# Mutations in a three-helix minibinder against a Marinobacter adhesin

## The target surface and the parent

The binder covers a largely nonpolar surface built from a helix and the neighbouring strands, rich in leucine, isoleucine, valine and phenylalanine. Loops at one edge add a different character, with an aspartate, an asparagine, threonines and a proline. The target is an adhesin from Marinobacter sp., possibly a single domain of it; adhesins are proteins that bacteria use to attach to surfaces. Every structure and every effect on binding described here is computed, read from a structure prediction model's scoring of the interface, and none is measured.

Target, the adhesin: MFKNVASQKIAVFAWDNANGVPMTGDAANITAQISIDGGVTAATNDVNPTELDATDAPGVYLFNMIKAETNGGLIILSAVSVTADIDLQPVFIYTQDLGAEFTKQMAESYAADGVAPTPAQALFLIQQVLTQFAIAGVTLTIKKLDGSTTAAVLTLDDDTNPTSADRTA

Starting design, a 70-residue minibinder: GNYYKNEKYRNKIKLIYKKVIETLKKNFGMFLEDKDVKELKQLEKDVDDDKDLEVIRKKLLPITHKLMNQ

Predicted structure:
Amino acid sequence: MFKNVASQKIAVFAWDNANGVPMTGDAANITAQISIDGGVTAATNDVNPTELDATDAPGVYLFNMIKAETNGGLIILSAVSVTADIDLQPVFIYTQDLGAEFTKQMAESYAADGVAPTPAQALFLIQQVLTQFAIAGVTLTIKKLDGSTTAAVLTLDDDTNPTSADRTA
Amino acid sequence: GNYYKNEKYRNKIKLIYKKVIETLKKNFGMFLEDKDVKELKQLEKDVDDDKDLEVIRKKLLPITHKLMNQ
């Protein structure tokens, strides 16, 4: 699970002690409390989970997490059912911090023309087109941090009212 | 500079900013707060409505820096 990222899921498993089988059809009766880093518990934003597949994955339910519910190093989700004899164990998830890869002091790097950039390379090029560029006619030159060396060249389709740009270096 | 006041230059920058905004929304929007995504949507409309490109640039830079410094 990624720290501080929206639209992620936590799976829980419901066991029916009375019948000795996974519990199916129980989603409306299941709620959860969430704790971030062992802090004060709160009801999950997704009140009742979604059943994954009663036939092929019986007893599995999915809670949709909002961004704020993933904003810690340890996520604890404790689900319960109001249905008698249904056990759900707490789920403990350690997050990965995607921001650590983005908050490293990024080495200056650009993808070559026709090469798919890394996220870091794409962001660097966006920054440079906003801060250090030159336009001459239909040629837009995106500059490196030194303000002189070329990072990329775009060619516009028109000098007056361009509607497209193609990378040409 | 007067780059943003020259109509030909302004039209070129307008195209580039529209593409930058589209890229930030589509490829990086999941790493931004909801308010920043809303701002990107408004900035896209502002480009289409011929709003001041220097103001748009000044609003784009903090969003780009948030992504680089997270």

The binder meets the target through its first and third helices. On the first, Lys8, Asn11, Lys12 and Leu15 face the target's loop residues Asp159 to Ser164, while Tyr9, Ile13 and Ile16 lie over strand residues such as Ile135 and Leu140. Further along, Phe28 reaches the target helix at Pro119 and Leu123. On the third helix, Leu60, Leu61, Thr64, Leu67 and Met68 line the same target helix from Thr131 back to Leu123. The starting design is the first parent, and each mutant is compared with the parent of the moment.

## Methionine in place of Lys19

Once methionine is in place of Lys19, affinity is predicted to be higher. Position 19 is on the first helix, near the target's strand residue Ala165. The parent's lysine only grazes that alanine, whereas the methionine settles against it. A likely reason is that an uncharged, nonpolar side chain suits a nonpolar neighbour better than a charged one does. This mutant becomes the parent.

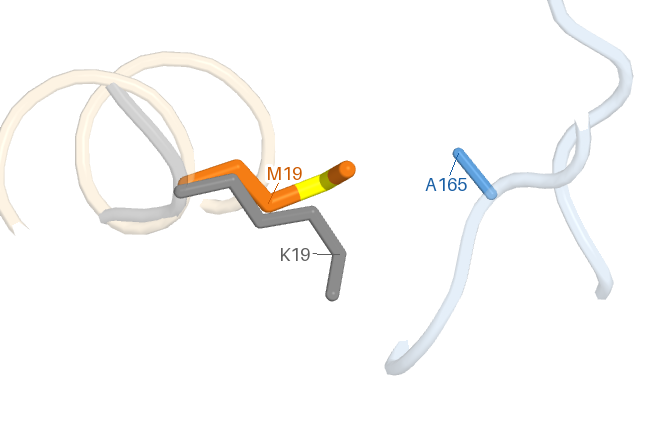
Methionine in place of Lys19, with target residue Ala165; the old side chain is gray, the new one orange and the target blue. In every panel, a dashed line is a polar contact in that particular model; the text goes by what most predictions agree on, which may be fewer bonds.

## Arginine in place of Lys8

The model says that arginine in place of Lys8 leaves the interface with the target about as strong as before. In the parent, Lys8 on the first helix forms a salt bridge with the target's Asp159 and lies against Thr160. The arginine does both as well. Since the positive charge and the contacts are all retained, a similar prediction is unsurprising. The parent keeps its lysine.

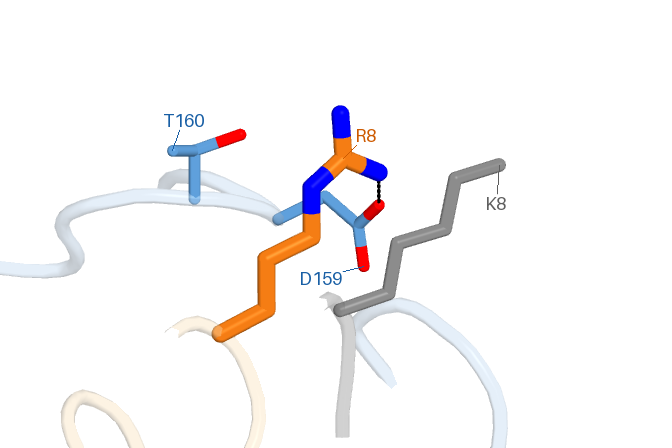
Arginine in place of Lys8, with target residues Asp159 and Thr160.

## Serine in place of Leu61

The serine-for-Leu61 mutant shows reduced predicted binding to the target. Leu61, on the third helix, rests on the target's Leu130 and Thr131. The serine keeps only a slight touch on Leu130. Elsewhere the binder's Val20 picks up a contact with Ile126, but the overall prediction still falls. The probable cause is that serine is too small and too polar to replace the leucine's nonpolar contact. The mutation is not carried forward.

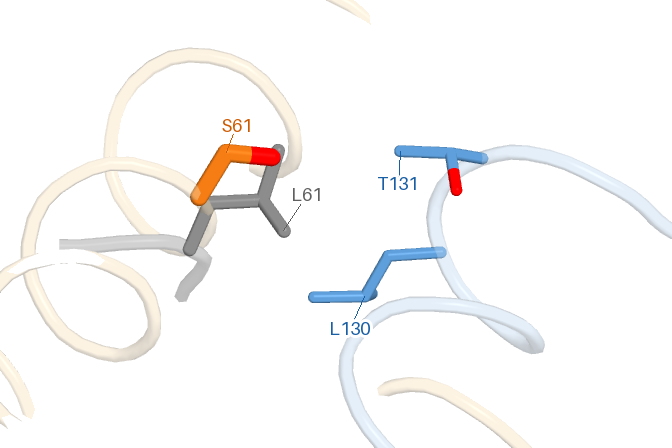
Serine in place of Leu61, with target residues Leu130 and Thr131.

## Lysine in place of Thr64

Once lysine is in place of Thr64, affinity is predicted to be lower. Thr64 is on the third helix, against the target's Gln127, and the lysine still meets that glutamine. Nearby, the binder's Met68 loses its contact with Phe124. Nonpolar target residues, Leu123, Ile126 and Leu130, surround this spot, so a positive charge probably fits poorly here. The parent is unchanged.

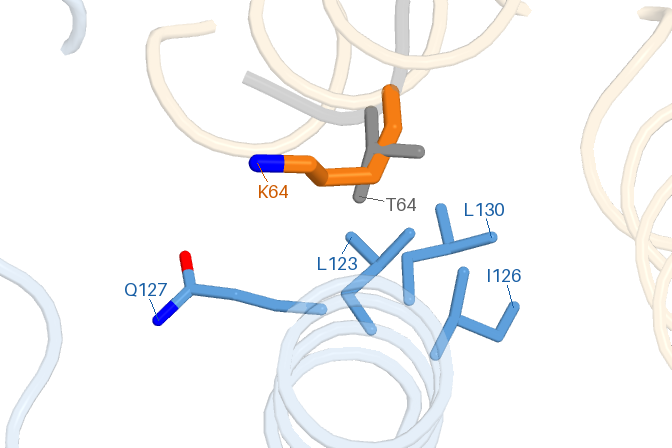
Lysine in place of Thr64, with target residues Leu123, Ile126, Gln127 and Leu130.

## Leucine in place of Phe28

The model says that leucine in place of Phe28 weakens the interface with the target. Phe28 sits towards the end of the first helix and covers the target's Pro119 and Leu123. Leucine holds on to Leu123 but not Pro119, and the binder's Thr64 also loses its hold on Gln127. Leucine is nonpolar too, so the likely shortfall is the size of the lost aromatic ring. Phe28 stays in the parent.

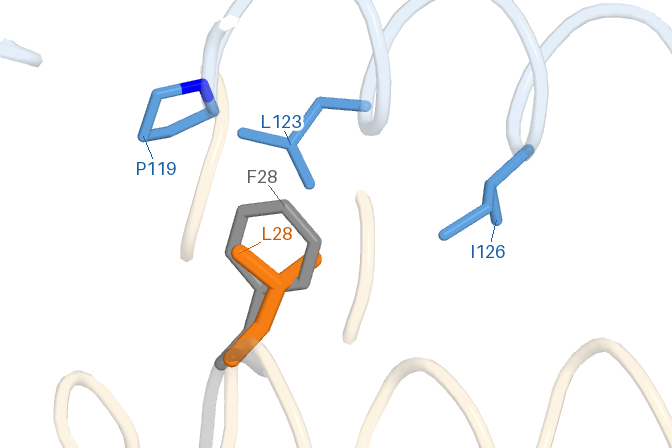
Leucine in place of Phe28, with the old binder laid onto the new pose and target residues Pro119, Leu123 and Ile126.

## Aspartate in place of Leu60

The aspartate-for-Leu60 mutant shows much reduced predicted binding to the target. In the parent, Leu60 on the third helix lies against the target's Leu130. The aspartate has no lasting contact with the target at all. The binder's Ile13 and Leu61 also lose contacts, with Ile135 and Thr131, while Val20 gains one with Ile126. A negative charge in place of a nonpolar side chain beside a leucine is the most plausible reason for so large a drop. The mutation is dropped.

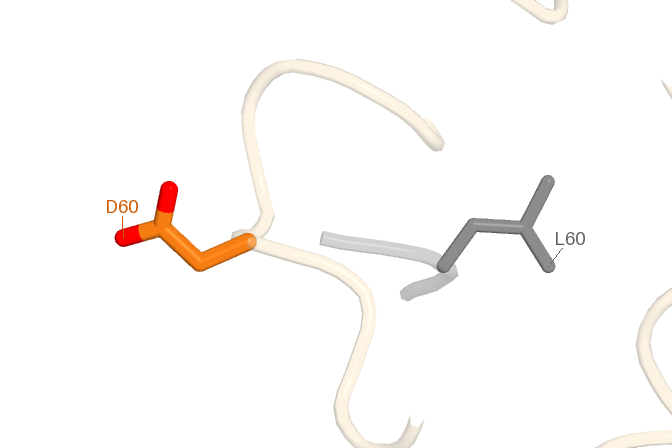
Aspartate in place of Leu60, with the old binder laid onto the new pose and no target residue close enough to be drawn.

## Tyrosine in place of Leu67

Once tyrosine is in place of Leu67, affinity is predicted to be lower. Leu67, near the end of the third helix, sits on the target's Leu123. The tyrosine, though larger, merely brushes it. Ile13 of the binder loses Ile135, and Val20 gains Ile126. The tyrosine's bulk and its polar hydroxyl may both suit this leucine contact badly. The parent retains Leu67.

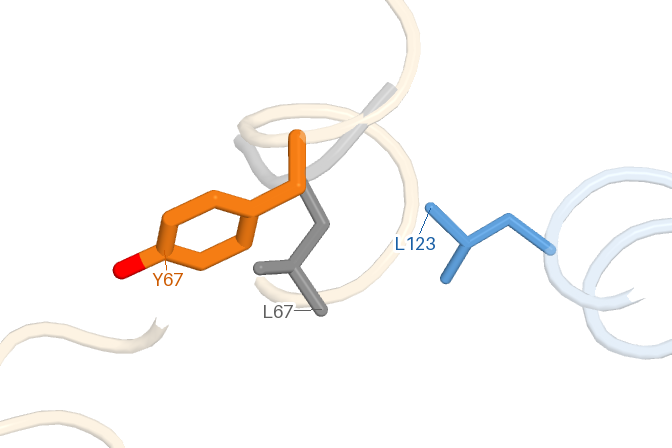
Tyrosine in place of Leu67, with target residue Leu123.

## Histidine in place of Lys8

The model says that histidine in place of Lys8 leaves the interface with the target about as strong as before. The parent's salt bridge with Asp159 disappears, while the contact with Thr160 remains. The binder's Ile13 also lets go of Ile135. With arginine equally neutral at this position, the salt bridge from residue 8 seems to add little to the prediction. Lys8 remains in the parent.

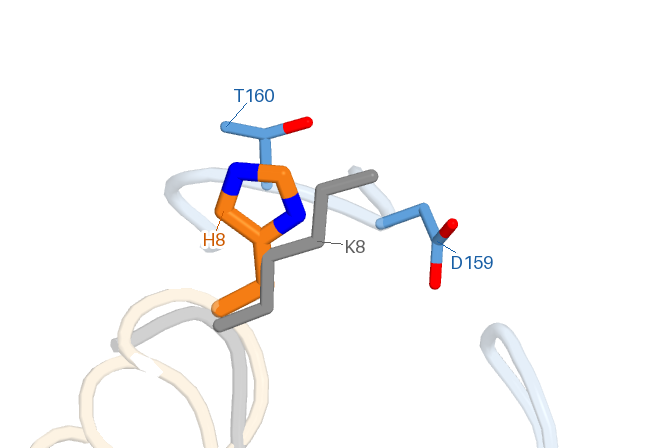
Histidine in place of Lys8, with target residues Asp159 and Thr160.

## Methionine in place of Leu67

The methionine-for-Leu67 mutant shows reduced predicted binding to the target. Methionine is nonpolar, and it keeps the parent's contact with the target's Leu123. Other binder residues shift: Ile13 loses Ile135, Thr64 loses Gln127, and Val20 gains Ile126. The contact at position 67 itself does not explain the result, and whether the shifts elsewhere do is uncertain. Leu67 stays.

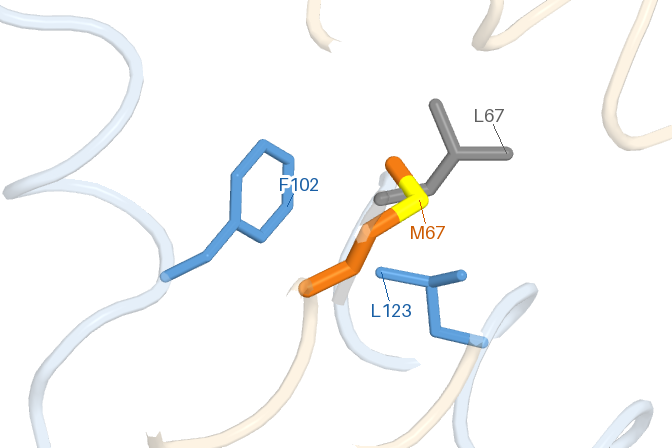
Methionine in place of Leu67, with target residues Phe102 and Leu123.

## Isoleucine in place of Val55

Once isoleucine is in place of Val55, affinity is predicted to be about the same. Val55 is on the third helix but has no lasting contact with the target, and neither does the isoleucine. One nonpolar side chain replaces another of similar size away from the interface, so little change is expected. The parent keeps the valine.

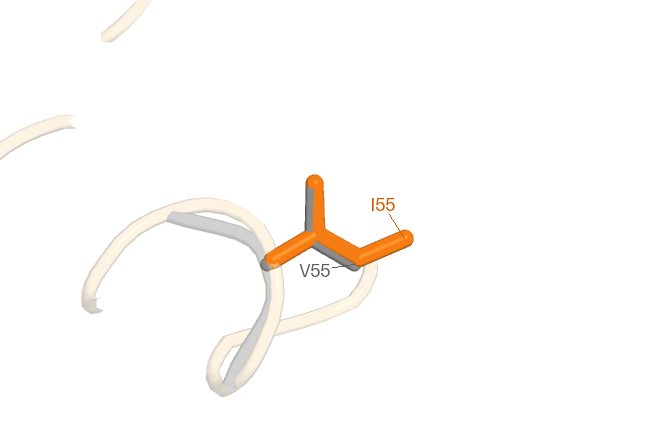
Isoleucine in place of Val55, with no target residue close enough to be drawn.

## Tyrosine in place of Met68

The model says that tyrosine in place of Met68 weakens the interface with the target. Met68, near the end of the third helix, touches four target residues: Met106, Leu123, Phe124 and Gln127. The tyrosine keeps all but Phe124, and the binder's Thr64 loses Gln127. A rigid ring may fit among these neighbours less well than methionine's flexible chain. The mutation goes no further.

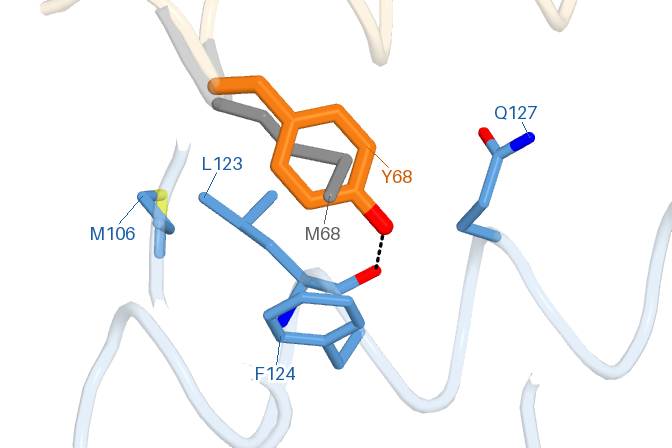
Tyrosine in place of Met68, with target residues Met106, Leu123, Phe124 and Gln127.

## Glutamate in place of Arg57

The glutamate-for-Arg57 mutant shows reduced predicted binding to the target. Arg57, at the start of the third helix's contact face, makes only light contact with the target's Leu130 and Thr131; the glutamate lightly touches Leu130 alone. Ile13 loses Ile135 as well, but the same loss accompanies the neutral histidine at position 8. These small changes do not clearly account for the result, though the reversal of charge may matter. Arg57 is kept.

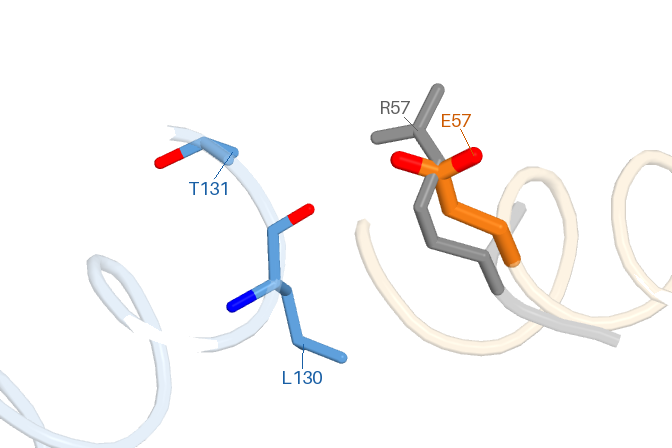
Glutamate in place of Arg57, with target residues Leu130 and Thr131.

## Valine in place of Thr64

Once valine is in place of Thr64, affinity is predicted to be higher. The parent's threonine meets only Gln127 of the target, while the valine meets Ile126 as well. Val20 of the binder also gains Ile126, although Thr23 loses it and Ile13 loses Ile135. Swapping a hydroxyl for a methyl group makes the side chain fully nonpolar at almost the same size, which probably suits Ile126. This mutant, with Met19 and Val64, becomes the parent.

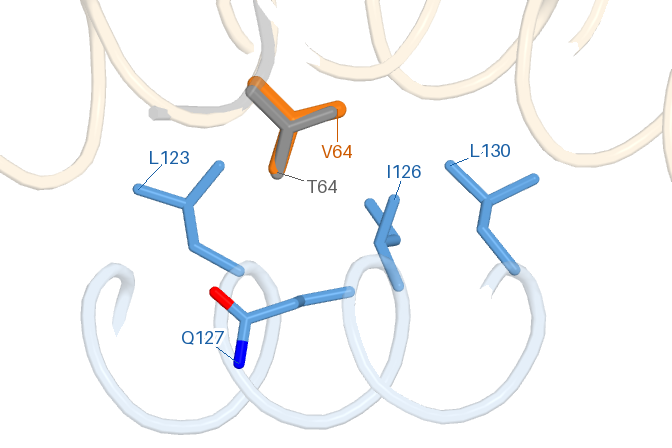
Valine in place of Thr64, with target residues Leu123, Ile126, Gln127 and Leu130.

## Tyrosine in place of Val64

The model says that tyrosine in place of Val64 greatly weakens the interface with the target. The tyrosine keeps the valine's contacts with Ile126 and Gln127 and adds a hydrogen bond to the backbone of Leu123. Around it, however, Leu61 loses Thr131, Met68 loses Phe124 and His65 loses its hydrogen bond to Gln127, even as Thr23 and Phe31 gain contacts. The tyrosine is probably too large for this spot and disturbs its neighbours. Val64 stays in the parent.

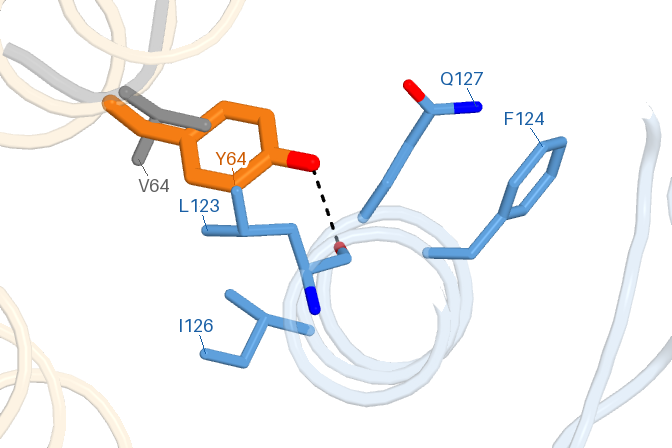
Tyrosine in place of Val64, with the old binder laid onto the new pose and target residues Leu123, Phe124, Ile126 and Gln127.

## Serine in place of Met68

The serine-for-Met68 mutant shows reduced predicted binding to the target. Of the methionine's four partners, the serine keeps Met106 and gives up Leu123, Phe124 and Gln127. The binder's His65 also loses its hydrogen bond to Gln127. Serine is likely too short and too polar to fill the methionine's place. The parent is unchanged.

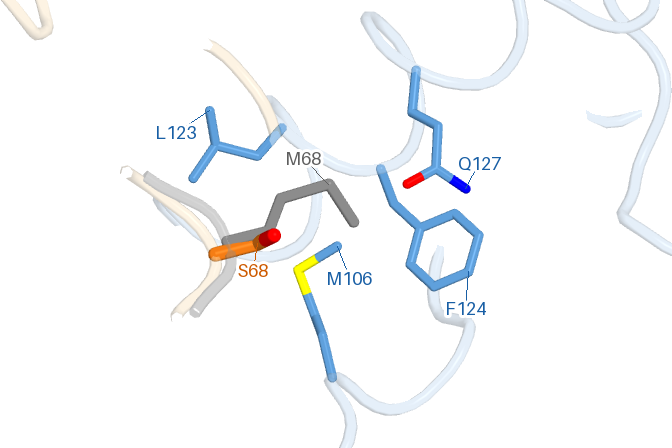
Serine in place of Met68, with target residues Met106, Leu123, Phe124 and Gln127.

## Arginine in place of Lys12

Once arginine is in place of Lys12, affinity is predicted to be lower. Lys12, on the first helix, lies among the target's Ile135, Leu156, Asp159 and Pro162, with a hydrogen bond to the backbone of Gly137 and a salt bridge to Asp159. The arginine keeps the surrounding contacts and the Gly137 bond, but meets Asp159 through a backbone hydrogen bond rather than a salt bridge. Lys8 loses its own salt bridge with Asp159, and Val20 loses Ile126. The larger arginine may simply be harder to fit here. Lys12 is retained.

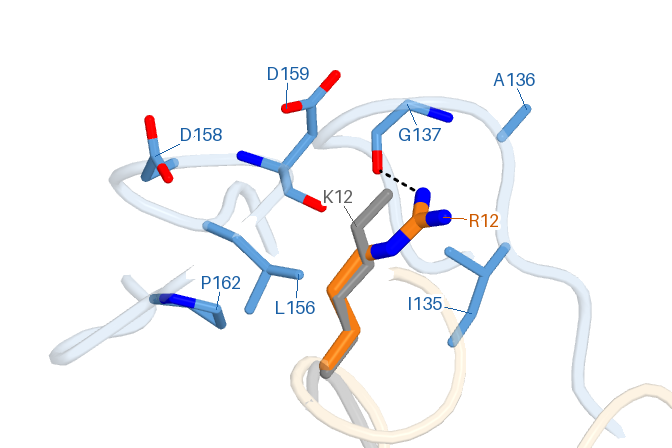
Arginine in place of Lys12, with the old binder laid onto the new pose and target residues Ile135, Ala136, Gly137, Leu156, Asp158, Asp159 and Pro162.

## Phenylalanine in place of Leu60

The model says that phenylalanine in place of Leu60 weakens the interface with the target. The phenylalanine still lies against Leu130, and contacts even appear elsewhere: the binder's Tyr3 reaches Ala134 and Ile135, and Leu24 reaches Ile126. The contacts therefore do not explain the decline; the ring's extra bulk is one possible cause. The parent keeps Leu60.

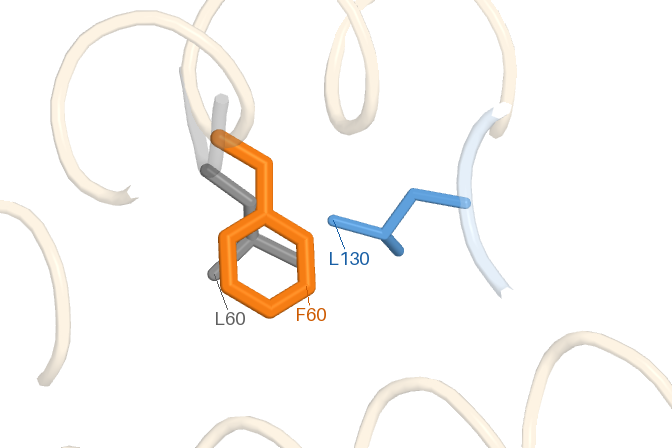
Phenylalanine in place of Leu60, with target residue Leu130.

## Methionine in place of Tyr9

The methionine-for-Tyr9 mutant shows about the same predicted binding to the target. Tyr9, on the first helix, rests on the target's Ile135, and so does the methionine. Ile13 loses Phe133, while Thr23 gains Ile126 and Phe31 gains Leu98. An aromatic ring seems unnecessary at position 9, provided a sizeable nonpolar surface remains. The parent keeps the tyrosine.

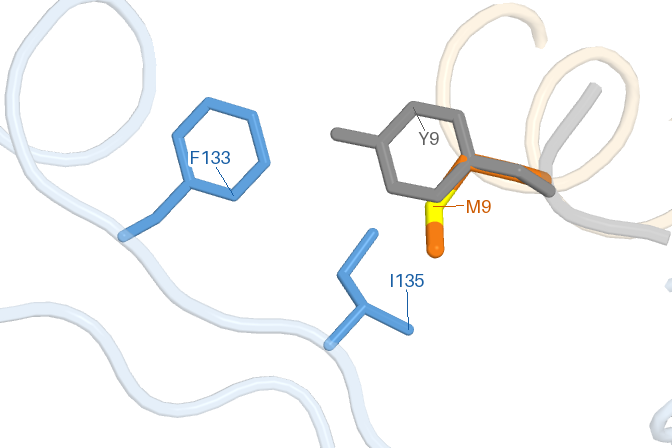
Methionine in place of Tyr9, with target residues Phe133 and Ile135.

## The final design

The best design is the parent carrying Met19 and Val64, predicted to bind better than the starting design, with a confidently modelled interface.

Final design: GNYYKNEKYRNKIKLIYKMVIETLKKNFGMFLEDKDVKELKQLEKDVDDDKDLEVIRKKLLPIVHKLMNQ

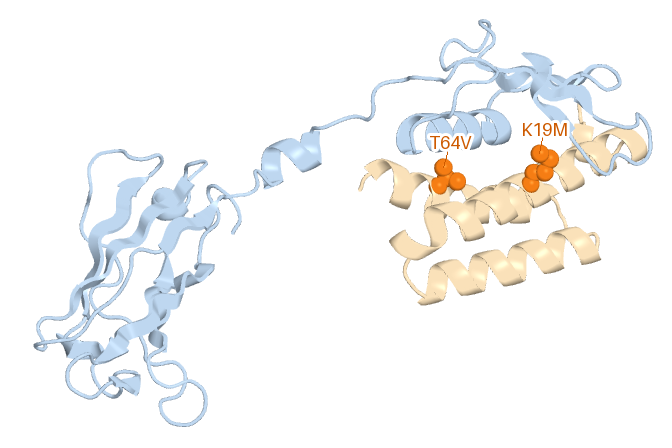
The whole final complex, with the target pale blue, the binder pale orange and the side chains that differ from the start shown as orange spheres.

## What this target wants from a binder

The predictions favor a nonpolar face on the third helix, set against the target helix from Leu123 to Thr131. Leucine is the best residue tried at positions 60, 61 and 67. Aspartate at 60 is especially costly, phenylalanine there is also worse, and serine at 61 gives up too much contact. At 67, even methionine falls short, for reasons the contacts leave open. Position 68 favors methionine over both tyrosine and serine. Position 64 favors a small nonpolar side chain: valine improves on threonine, lysine does worse, and tyrosine is far worse despite an added hydrogen bond.

On the first helix, position 28 favors phenylalanine over leucine, and position 19 favors methionine over lysine beside Ala165. Position 12 favors lysine, which joins nonpolar contacts to a salt bridge with Asp159; arginine is not an equal substitute. Positions 8 and 9 are more tolerant, since arginine or histidine at 8 and methionine at 9 change little. Position 55, away from the target, accepts isoleucine just as readily.

Against this surface, the predictions advise against putting charge or small polar groups where leucine meets leucine, and against adding bulk merely to gain contacts. Arg57 is also better left alone than changed to glutamate, though the reason is unclear. A longer list of contacts does not guarantee a better prediction; a side chain that fits its own neighbours without unsettling the rest of the interface is the safer choice.